Q: Which surface of the target does the binder cover?

A: The target is an anti-sigma F factor antagonist from Eubacteriales, and the modelled site spans a beta strand near its N-terminus and a neighbouring helix. All structures and binding outcomes here are computed rather than measured.

Q: The target sequence is: MHVKFQMTDDILIASVFGELDHHSAAAVRDEIDQTMEAFQCRHLILDFEKVTFMDSSGIGVVLGRYNKVTRKDGRIFLAGCSEFVEKILYMAGVFSLVDRQKNVQDALCLLKGQRQMQMEVSASGE

The starting nanobody, numbered sequentially along its chain, is: DVQLVESGGGLVQPGGSLRLSCAASGFIASLGSMGWFRQAPGKEREFIGAITPERGTEFYAVSEWGRFTISRDNSKNTLYLQMNSLRPEDTAVYYCAASHERPPYKEEDYDYWGQGTLVTVSS

The two are predicted to dock like this:
């Protein structure tokens, strides 16, 4: 299990590989939190494409990051969840709080598109 | 007392691939991060990505969503940058850098620098 980070502007992409369970959850949480703080990222994309297993500790990582990100007026997305992971998160009620996207690219486009549209409306409208 | 030597730069056509190497020597046991930067003509030096030697955690600036990959060969103390789907805007001098602290993305946070290797992407 390991985490790969990508960043653009104030958006952090955390790609998790392997099992997100009680053995790995604390390390994943700490790496994400440290990285968001070090690079002053506001928005978070959790890339779960390569997550092969998840338990309640993994659900806690997602919900904990939701709370931290939204308190700072940021957005969080889950991207690339397998059917197995999606079912676990659905049954835990995660998707009532956390938006999901098919992949990282779609989540990035939403975040960048919203800022670009806001800038265009301001320039043209006023 | 850390020395970084880049190699692997050169001329490549758009869409091509190139693998850069950075050999580290000297007092390298205490390094907290190794990474890659680049500087295009007339631009500021920009962060590409880094890796922590201890945990192997990879950090990237997003440029084309996964076109660049950083890896390390522990047995040779060598850092690599694999670049795929290269474009003319990737033309730059590529620098290897290292720091005793965890990877920030600012160039002033890196203690040691190589001399750079030129990558030219031209059609």
């Amino acid at each position: 299990m390991h985490v790969k980070f990508q960043m653009t502007d104030d958006i952090l992409i955390a790609s998790v590989f392997g099992e997100l369970d009680h053995h790995s959850a604390a390390a994943v949480r700490d790496e994400i939190d440290q990285t968001m703080e070090a690079f002053q990222c506001r928005h978070l994309i959790l890339d779960f494409e390569k997550v092969t297993f998840m338990d309640s500790s993994g659900i806690g990582v997602v919900l904990g990051r939701y709370n931290k990100v939204t308190r700072k007026d940021g957005r969080i997305f889950l991207a690339g969840c397998s059917e197995f992971v999606e079912k676990i998160l659905y049954m835990a009620g995660v998707f009532s709080l956390v938006d999901r996207q098919k992949n990282v690219q779609d989540a990035l486009c939403l975040l960048k598109g919203q800022r670009q549209m806001q800038m265009e409306v301001s320039a043209s409208g006023e | 007392d850390v020395q970084l030597v880049e190699s692997g730069g050169g001329l490549v056509q758009p869409g091509g691939s190139l693998r850069l190497s950075c050999a580290a020597s000297g007092f390298i046991a205490s390094l907290g991060s190794m990474g890659w930067f680049r500087q295009a003509p007339g631009k500021e030096r920009e962060f590409i990505g880094a890796i922590t030697p201890e945990r192997g955690t990879e950090f990237y600036a997003v440029s084309e969503w996964g076109r660049f990959t950083i890896s390390r060969d522990n047995s040779k103390n060598t850092l690599y940058l694999q670049m795929n789907s290269l474009r003319p805007e990737d033309t730059a001098v590529y620098y290897c850098a290292a720091s005793h602290e965890r990877p920030p993305y600012k160039e002033e946070d890196y203690d040691y620098w190589g001399q750079g290797t030129l990558v030219t992407v031209s059609s």

Will R55H/T57L/E58F/R102Y let the binder engage the target more strongly?

A: The starting design has no reliable pose, so the contacts of these CDR2 and CDR3 residues are unknown. The mutant is predicted to engage less strongly. It cannot be placed reliably either, so the reason is unclear. The start remains the baseline.

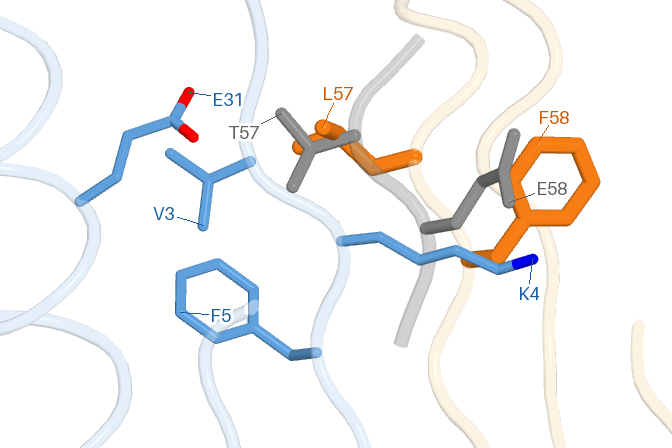
E58F and T57L, with old side chains in gray, new ones in orange, and target Val3, Lys4, Phe5 and Glu31 in blue. Dashes in these pictures mark polar contacts in a single prediction; only those that persist from model to model count as bonds in the text.

Q: Does T57E/P103Y/Y105I, in the same loops, improve complementarity at the interface?

A: No, predicted binding worsens. The docking stays uncertain, leaving no contacts to interpret.

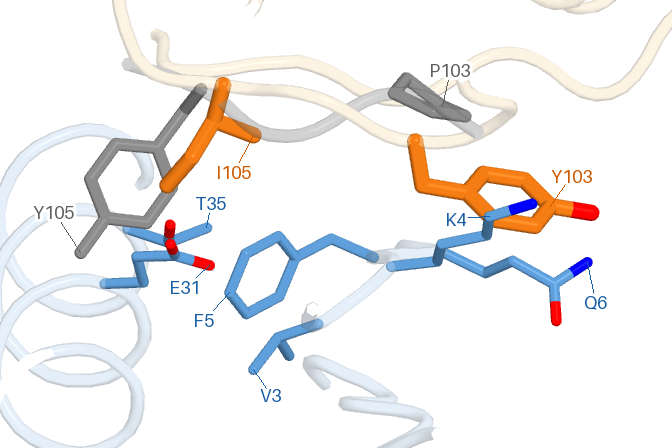
Y105I and P103Y near target Lys4, Phe5, Glu31 and Thr35, with the old binder laid onto the new pose.

Q: With F59D in CDR2, does the binder become less sticky?

A: Yes, it is modelled as less sticky. Trading an aromatic ring for a charge may remove useful hydrophobic surface, though there is no dependable pose to confirm that.

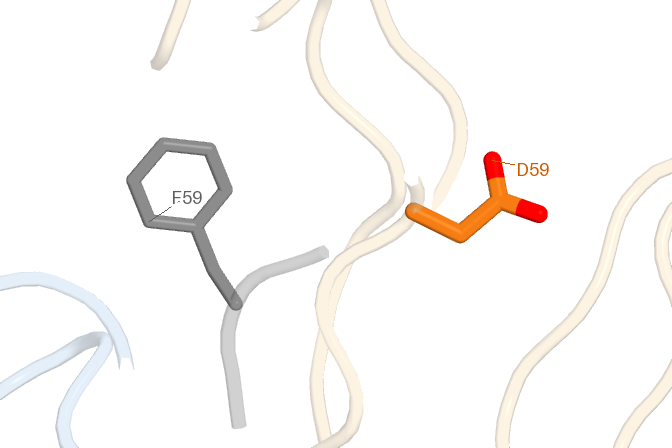
F59D, with the old binder laid onto the new pose and no target residue close enough to draw.

Q: Is P103F/P104T/Y105S in CDR3 bad news for binding?

A: No, the prediction is very good news, and this becomes the baseline. A defined pose appears, with binder Phe103 against target Phe5 and Phe39, while binder Thr104 and Ser105 graze that same Phe39. Aromatic packing plausibly anchors the loop, but removing the prolines may also reshape it, so no single mutation earns the credit.

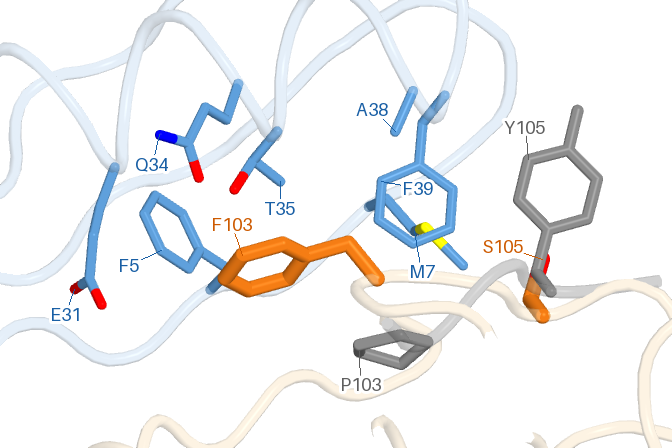
P103F and Y105S beside target Phe5, Met7, Gln34 and Phe39.

Q: What is the binding consequence of H100D?

A: His100, in CDR3, makes no consistent target contact. The prediction is decline, and a steep one. The pose becomes uncertain again, which direct contacts do not explain, and the baseline stands.

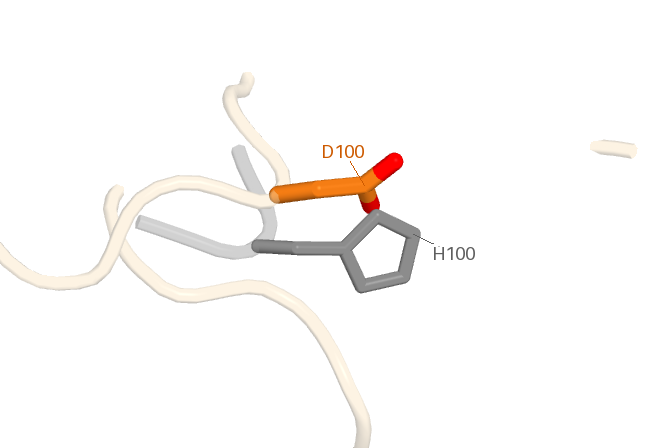
H100D, with no target residue within drawing range.

Q: Is the interaction likely to be reinforced by P53L?

A: Pro53, in CDR2, has no steady partner on the target. Yes, reinforcement is predicted, and P53L joins the baseline. Leu53 has no steady partner either, so the benefit may be indirect, perhaps from a freer loop backbone.

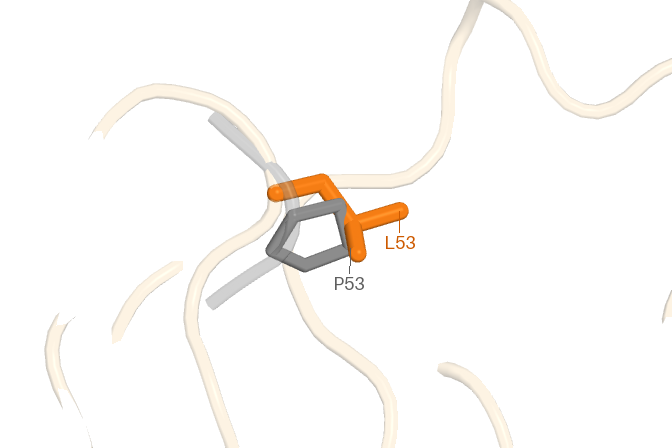
P53L, with no target residue near enough to show.

Q: Will I28T/S99G/H100R/T104L let the binder engage more strongly?

A: Of these CDR1 and CDR3 residues, only Thr104 reaches the target, brushing its Phe39. No, predicted engagement is far weaker. Binder Leu104 keeps that light touch, the other new residues find no lasting partner, and binder Phe59 gains target Thr35. These contacts do not explain the loss.

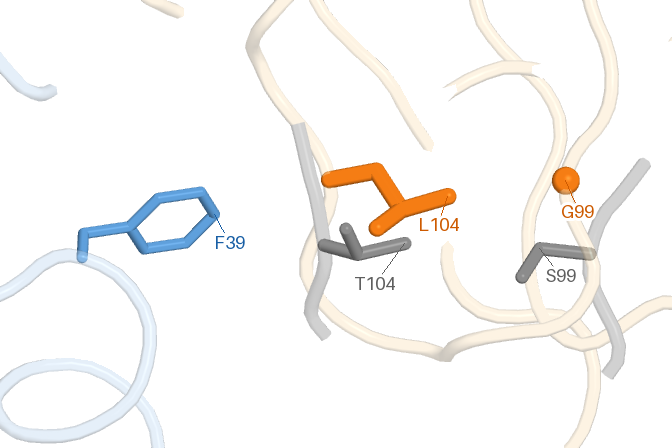
T104L and S99G, shown with target Phe39.

Q: Does T57H/F59I/T104L improve complementarity?

A: Binder Thr57 rests on target Phe5 and hydrogen-bonds to Glu31. Binder Phe59 lies against target Phe5, Met7 and Phe39, the last of which binder Thr104 grazes. No, modelled binding worsens sharply. The pose shifts, bringing His57 to target Gln34 and Ile59 to target Gln6, Met7, Leu12 and Phe39. Salt bridges from binder Arg55 to target Glu31 and from binder Glu58 to target Lys4 disappear, probably costing more than the new packing returns.

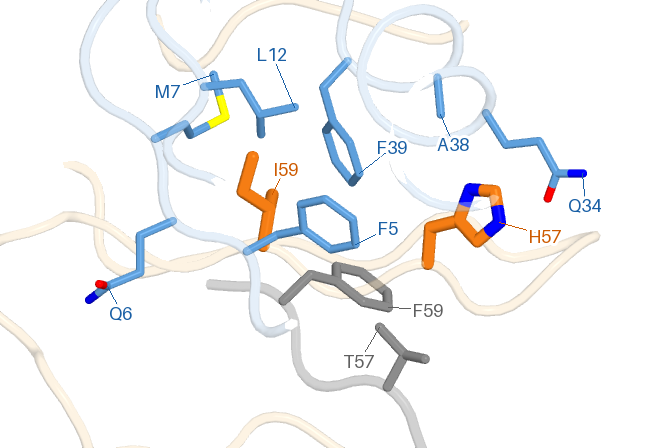
F59I and T57H among target Phe5, Gln6, Met7, Leu12, Gln34 and Phe39.

Q: With E58D/F59V/F103R/S105R, does the binder become less sticky?

A: Binder Glu58 pairs with target Lys4 and bonds to the backbone of Phe5. Binder Phe59, Phe103 and Ser105 all meet target Phe39. Yes, it is predicted to be far less sticky. In a shifted pose, Arg103 forms a salt bridge with target Glu37 and Arg105 bonds to the backbone of target Gln40. However, Asp58 only skims target Phe5, and CDR2 loses its bonds to target Glu31. The new polar contacts seem a poor exchange.

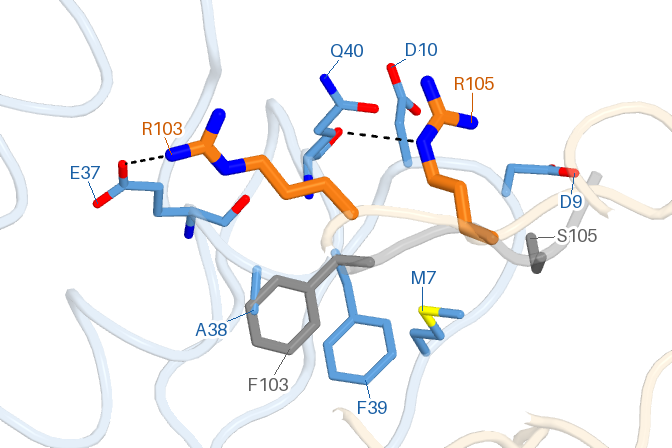
F103R and S105R near target Met7, Asp10, Glu37 and Gln40, with the old binder laid onto the new pose.

Q: Is E54D/H100D/E107A/D111K bad news for binding?

A: None of the original residues holds a steady target contact. No, it is good news in the prediction, and all four mutations enter the baseline. Binder Thr57 gains target Val3, although Asp54 sits near the like charge of target Glu31. The cause is unclear and may involve loop shape or overall charge. H100D was harmful alone in an earlier baseline, so its effect appears to depend on context.

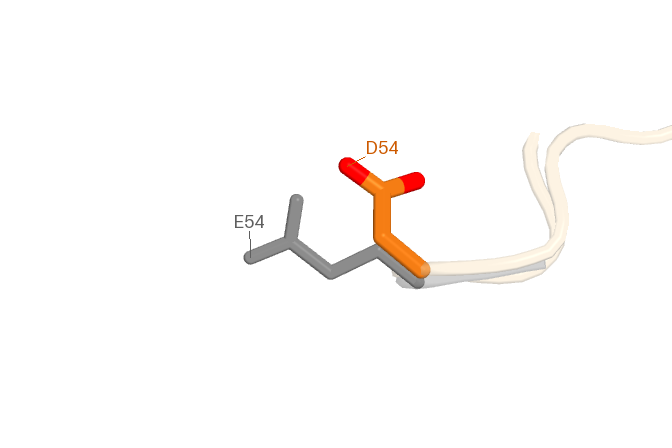
E54D, with no target residue close enough to appear.

Q: How would you sum up the consequence of F59I/F103Q/S105G?

A: Binder Phe59 covers target Phe5, Met7 and Phe39, binder Phe103 meets target Phe5, Gln34 and Phe39, and binder Ser105 also touches Phe39. A decline is predicted. Ile59 keeps its predecessor's partners, but Gln103 retains only target Phe39, Gly105 just brushes target Met7, and binder Thr57 loses its hydrogen bond. Thinner aromatic packing is a likely contributor.

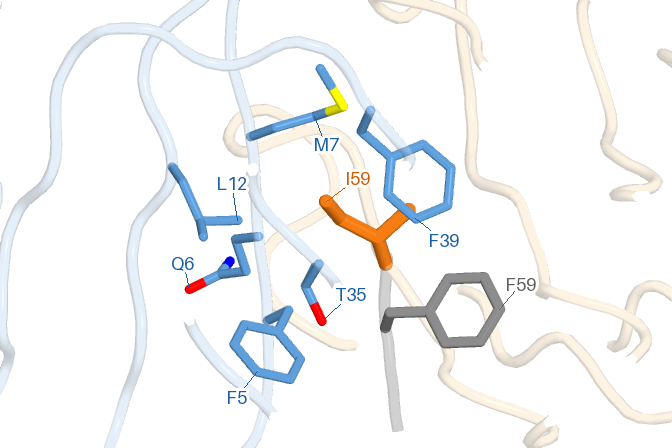
F59I beside target Phe5, Gln6, Met7 and Phe39.

Q: Is the interaction likely to be reinforced by R55Y/E58D/R102K/T104V?

A: Binder Arg55 and Arg102 form salt bridges with target Glu31, and Arg102 also bonds to target Gln34. Binder Glu58 pairs with target Lys4, while Thr104 skims target Phe39. No, the model has it badly undermined. Tyr55 and Lys102 scarcely reach Glu31. Asp58 keeps the backbone bond and gains a hydrogen bond to target His2, but loses its salt bridge. Since Asp and Lys preserve the original charges, reach and geometry probably matter too.

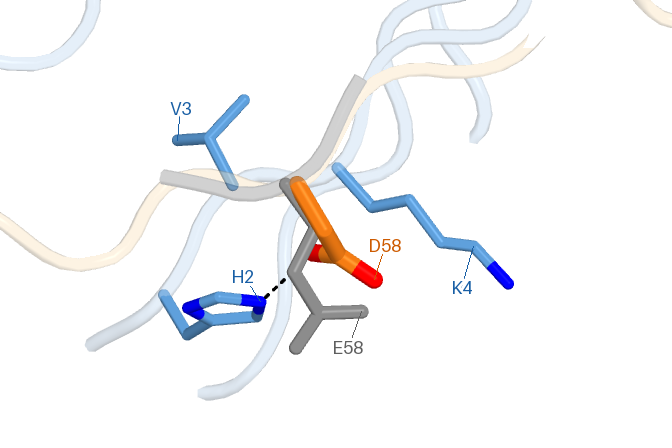
E58D with target His2, Val3 and Lys4.

Q: Will R55F/F59L/S105W let the binder engage more strongly?

A: Binder Arg55 pairs with target Glu31, while binder Phe59 and Ser105 sit on the hydrophobic patch around target Phe39. No, much weaker engagement is expected, and the pose becomes unreliable. A lost salt bridge and a bulky tryptophan could both contribute, but neither is isolated.

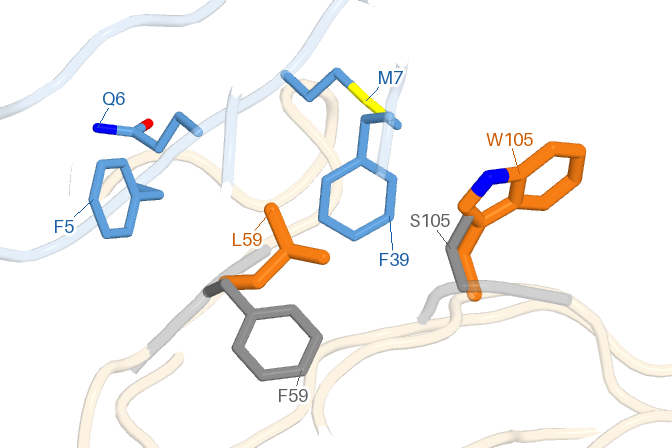
F59L and S105W near target Phe5, Gln6, Met7 and Phe39.

Q: Does R55L/F59V/F103L improve complementarity?

A: Here Arg55, the partner of target Glu31, changes along with both binder rings lying on target Phe5 and Phe39. No, computed binding worsens. Leu55 hardly meets Glu31, Val59 loses target Met7, and Leu103 trades target Phe5 and Gln34 for Thr35. Smaller hydrophobic side chains seem to cover the patch less fully, and leucine cannot form a salt bridge.

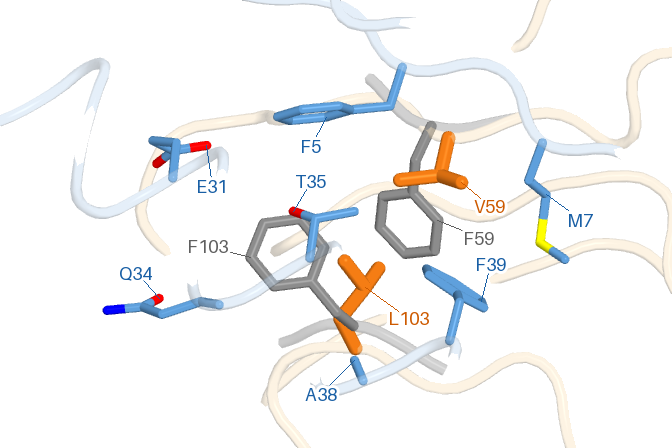
F103L and F59V among target Phe5, Met7, Gln34, Thr35 and Phe39.

Q: With R55H/F59W/T104M, does the binder become less sticky?

A: In the baseline, Arg55 bridges to target Glu31, Phe59 covers the hydrophobic patch, and Thr104 grazes its edge. Yes, far less sticky, by prediction. Trp59 keeps the same partners and Met104 stays peripheral, but His55 only brushes Glu31, and binder Arg102 loses its bridge there too. The missing charge pairs are a plausible cause.

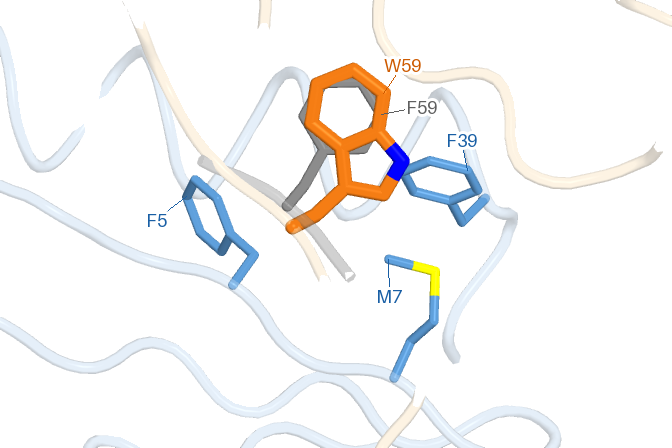
F59W against target Phe5, Met7 and Phe39.

Q: Is T57Y/F59W/F103N/S105F bad news for binding?

A: Binder Thr57 fits against target Val3, Phe5 and Glu31, and the other three gather around target Phe39. Yes, the prediction is very bad news, and no trustworthy pose remains. Enlarging three side chains while removing the ring at binder position 103 may spoil the fit.

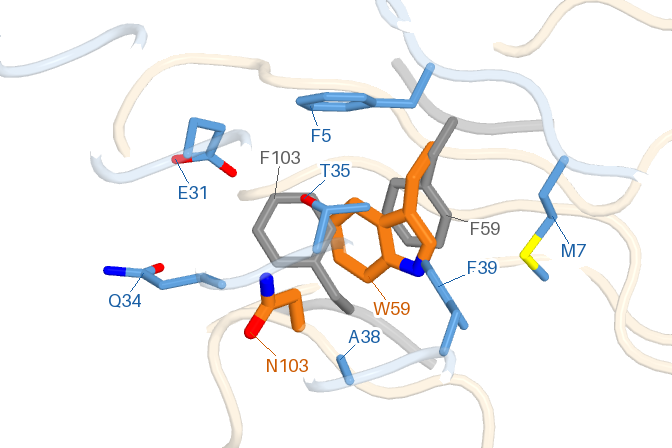
F103N and F59W with target Phe5, Met7, Gln34 and Phe39.

Q: What is the binding consequence of A29S?

A: Ala29, in CDR1, has no stable target contact. The predicted consequence is essentially none. Ser29 also finds no partner, which probably explains the indifference, and the baseline keeps alanine.

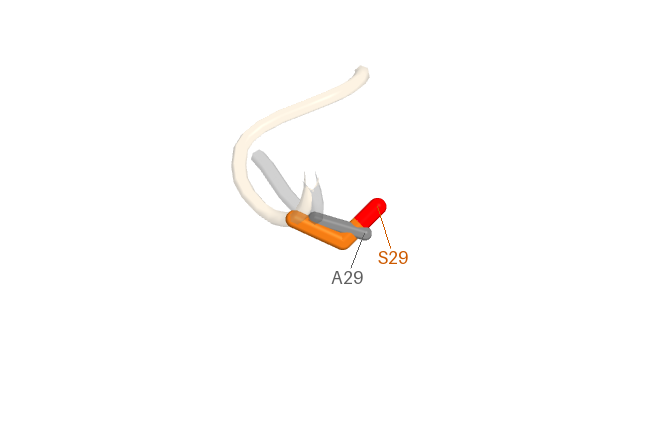
A29S, with no target residue close enough to draw.

Q: Which design comes out best overall?

A: It carries P53L/E54D/H100D/P103F/P104T/Y105S/E107A/D111K, has a confidently modelled interface, and is predicted to bind far better than the start.

Its sequence is: DVQLVESGGGLVQPGGSLRLSCAASGFIASLGSMGWFRQAPGKEREFIGAITLDRGTEFYAVSEWGRFTISRDNSKNTLYLQMNSLRPEDTAVYYCAASDERFTSKAEDYKYWGQGTLVTVSS

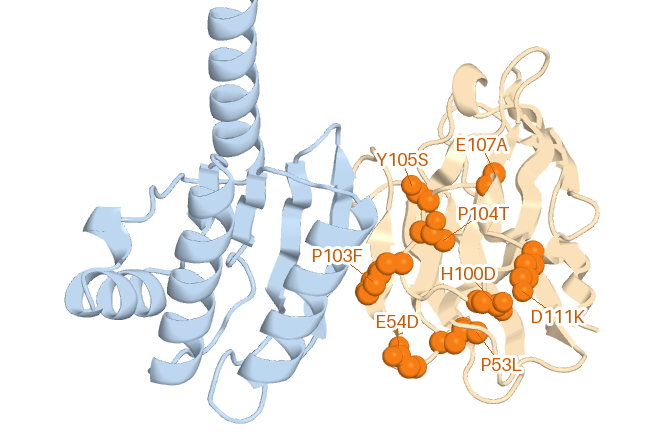
The whole final complex, with the target pale blue, the binder pale orange, and side chains that differ from the start as orange spheres.

Q: What does this target want from a binder?

A: The predictions favor aromatic cover for target Phe5, Met7 and Phe39, supplied by binder Phe59 and Phe103 with a small Ser105 alongside. Around that patch they favor long charged side chains: binder Arg55 and Arg102 for target Glu31, and binder Glu58 for target Lys4. The binder's compact Thr57 adds packing and a hydrogen bond to Glu31.

The framework takes part too. Binder Tyr60 and Val62 join Glu58 in backbone hydrogen bonds along the target strand at Phe5 and Met7, and binder Trp65 rests on target Lys4 and Gln6, though no mutant tests these framework positions.

The predictions disfavor shortening or neutralizing the salt-bridge residues, replacing the two phenylalanines, and adding bulk at binder positions 57 or 105. Most of that evidence comes from combined mutations, so each preference is an inference. Positions without steady contacts, such as binder 53, can still improve predicted binding.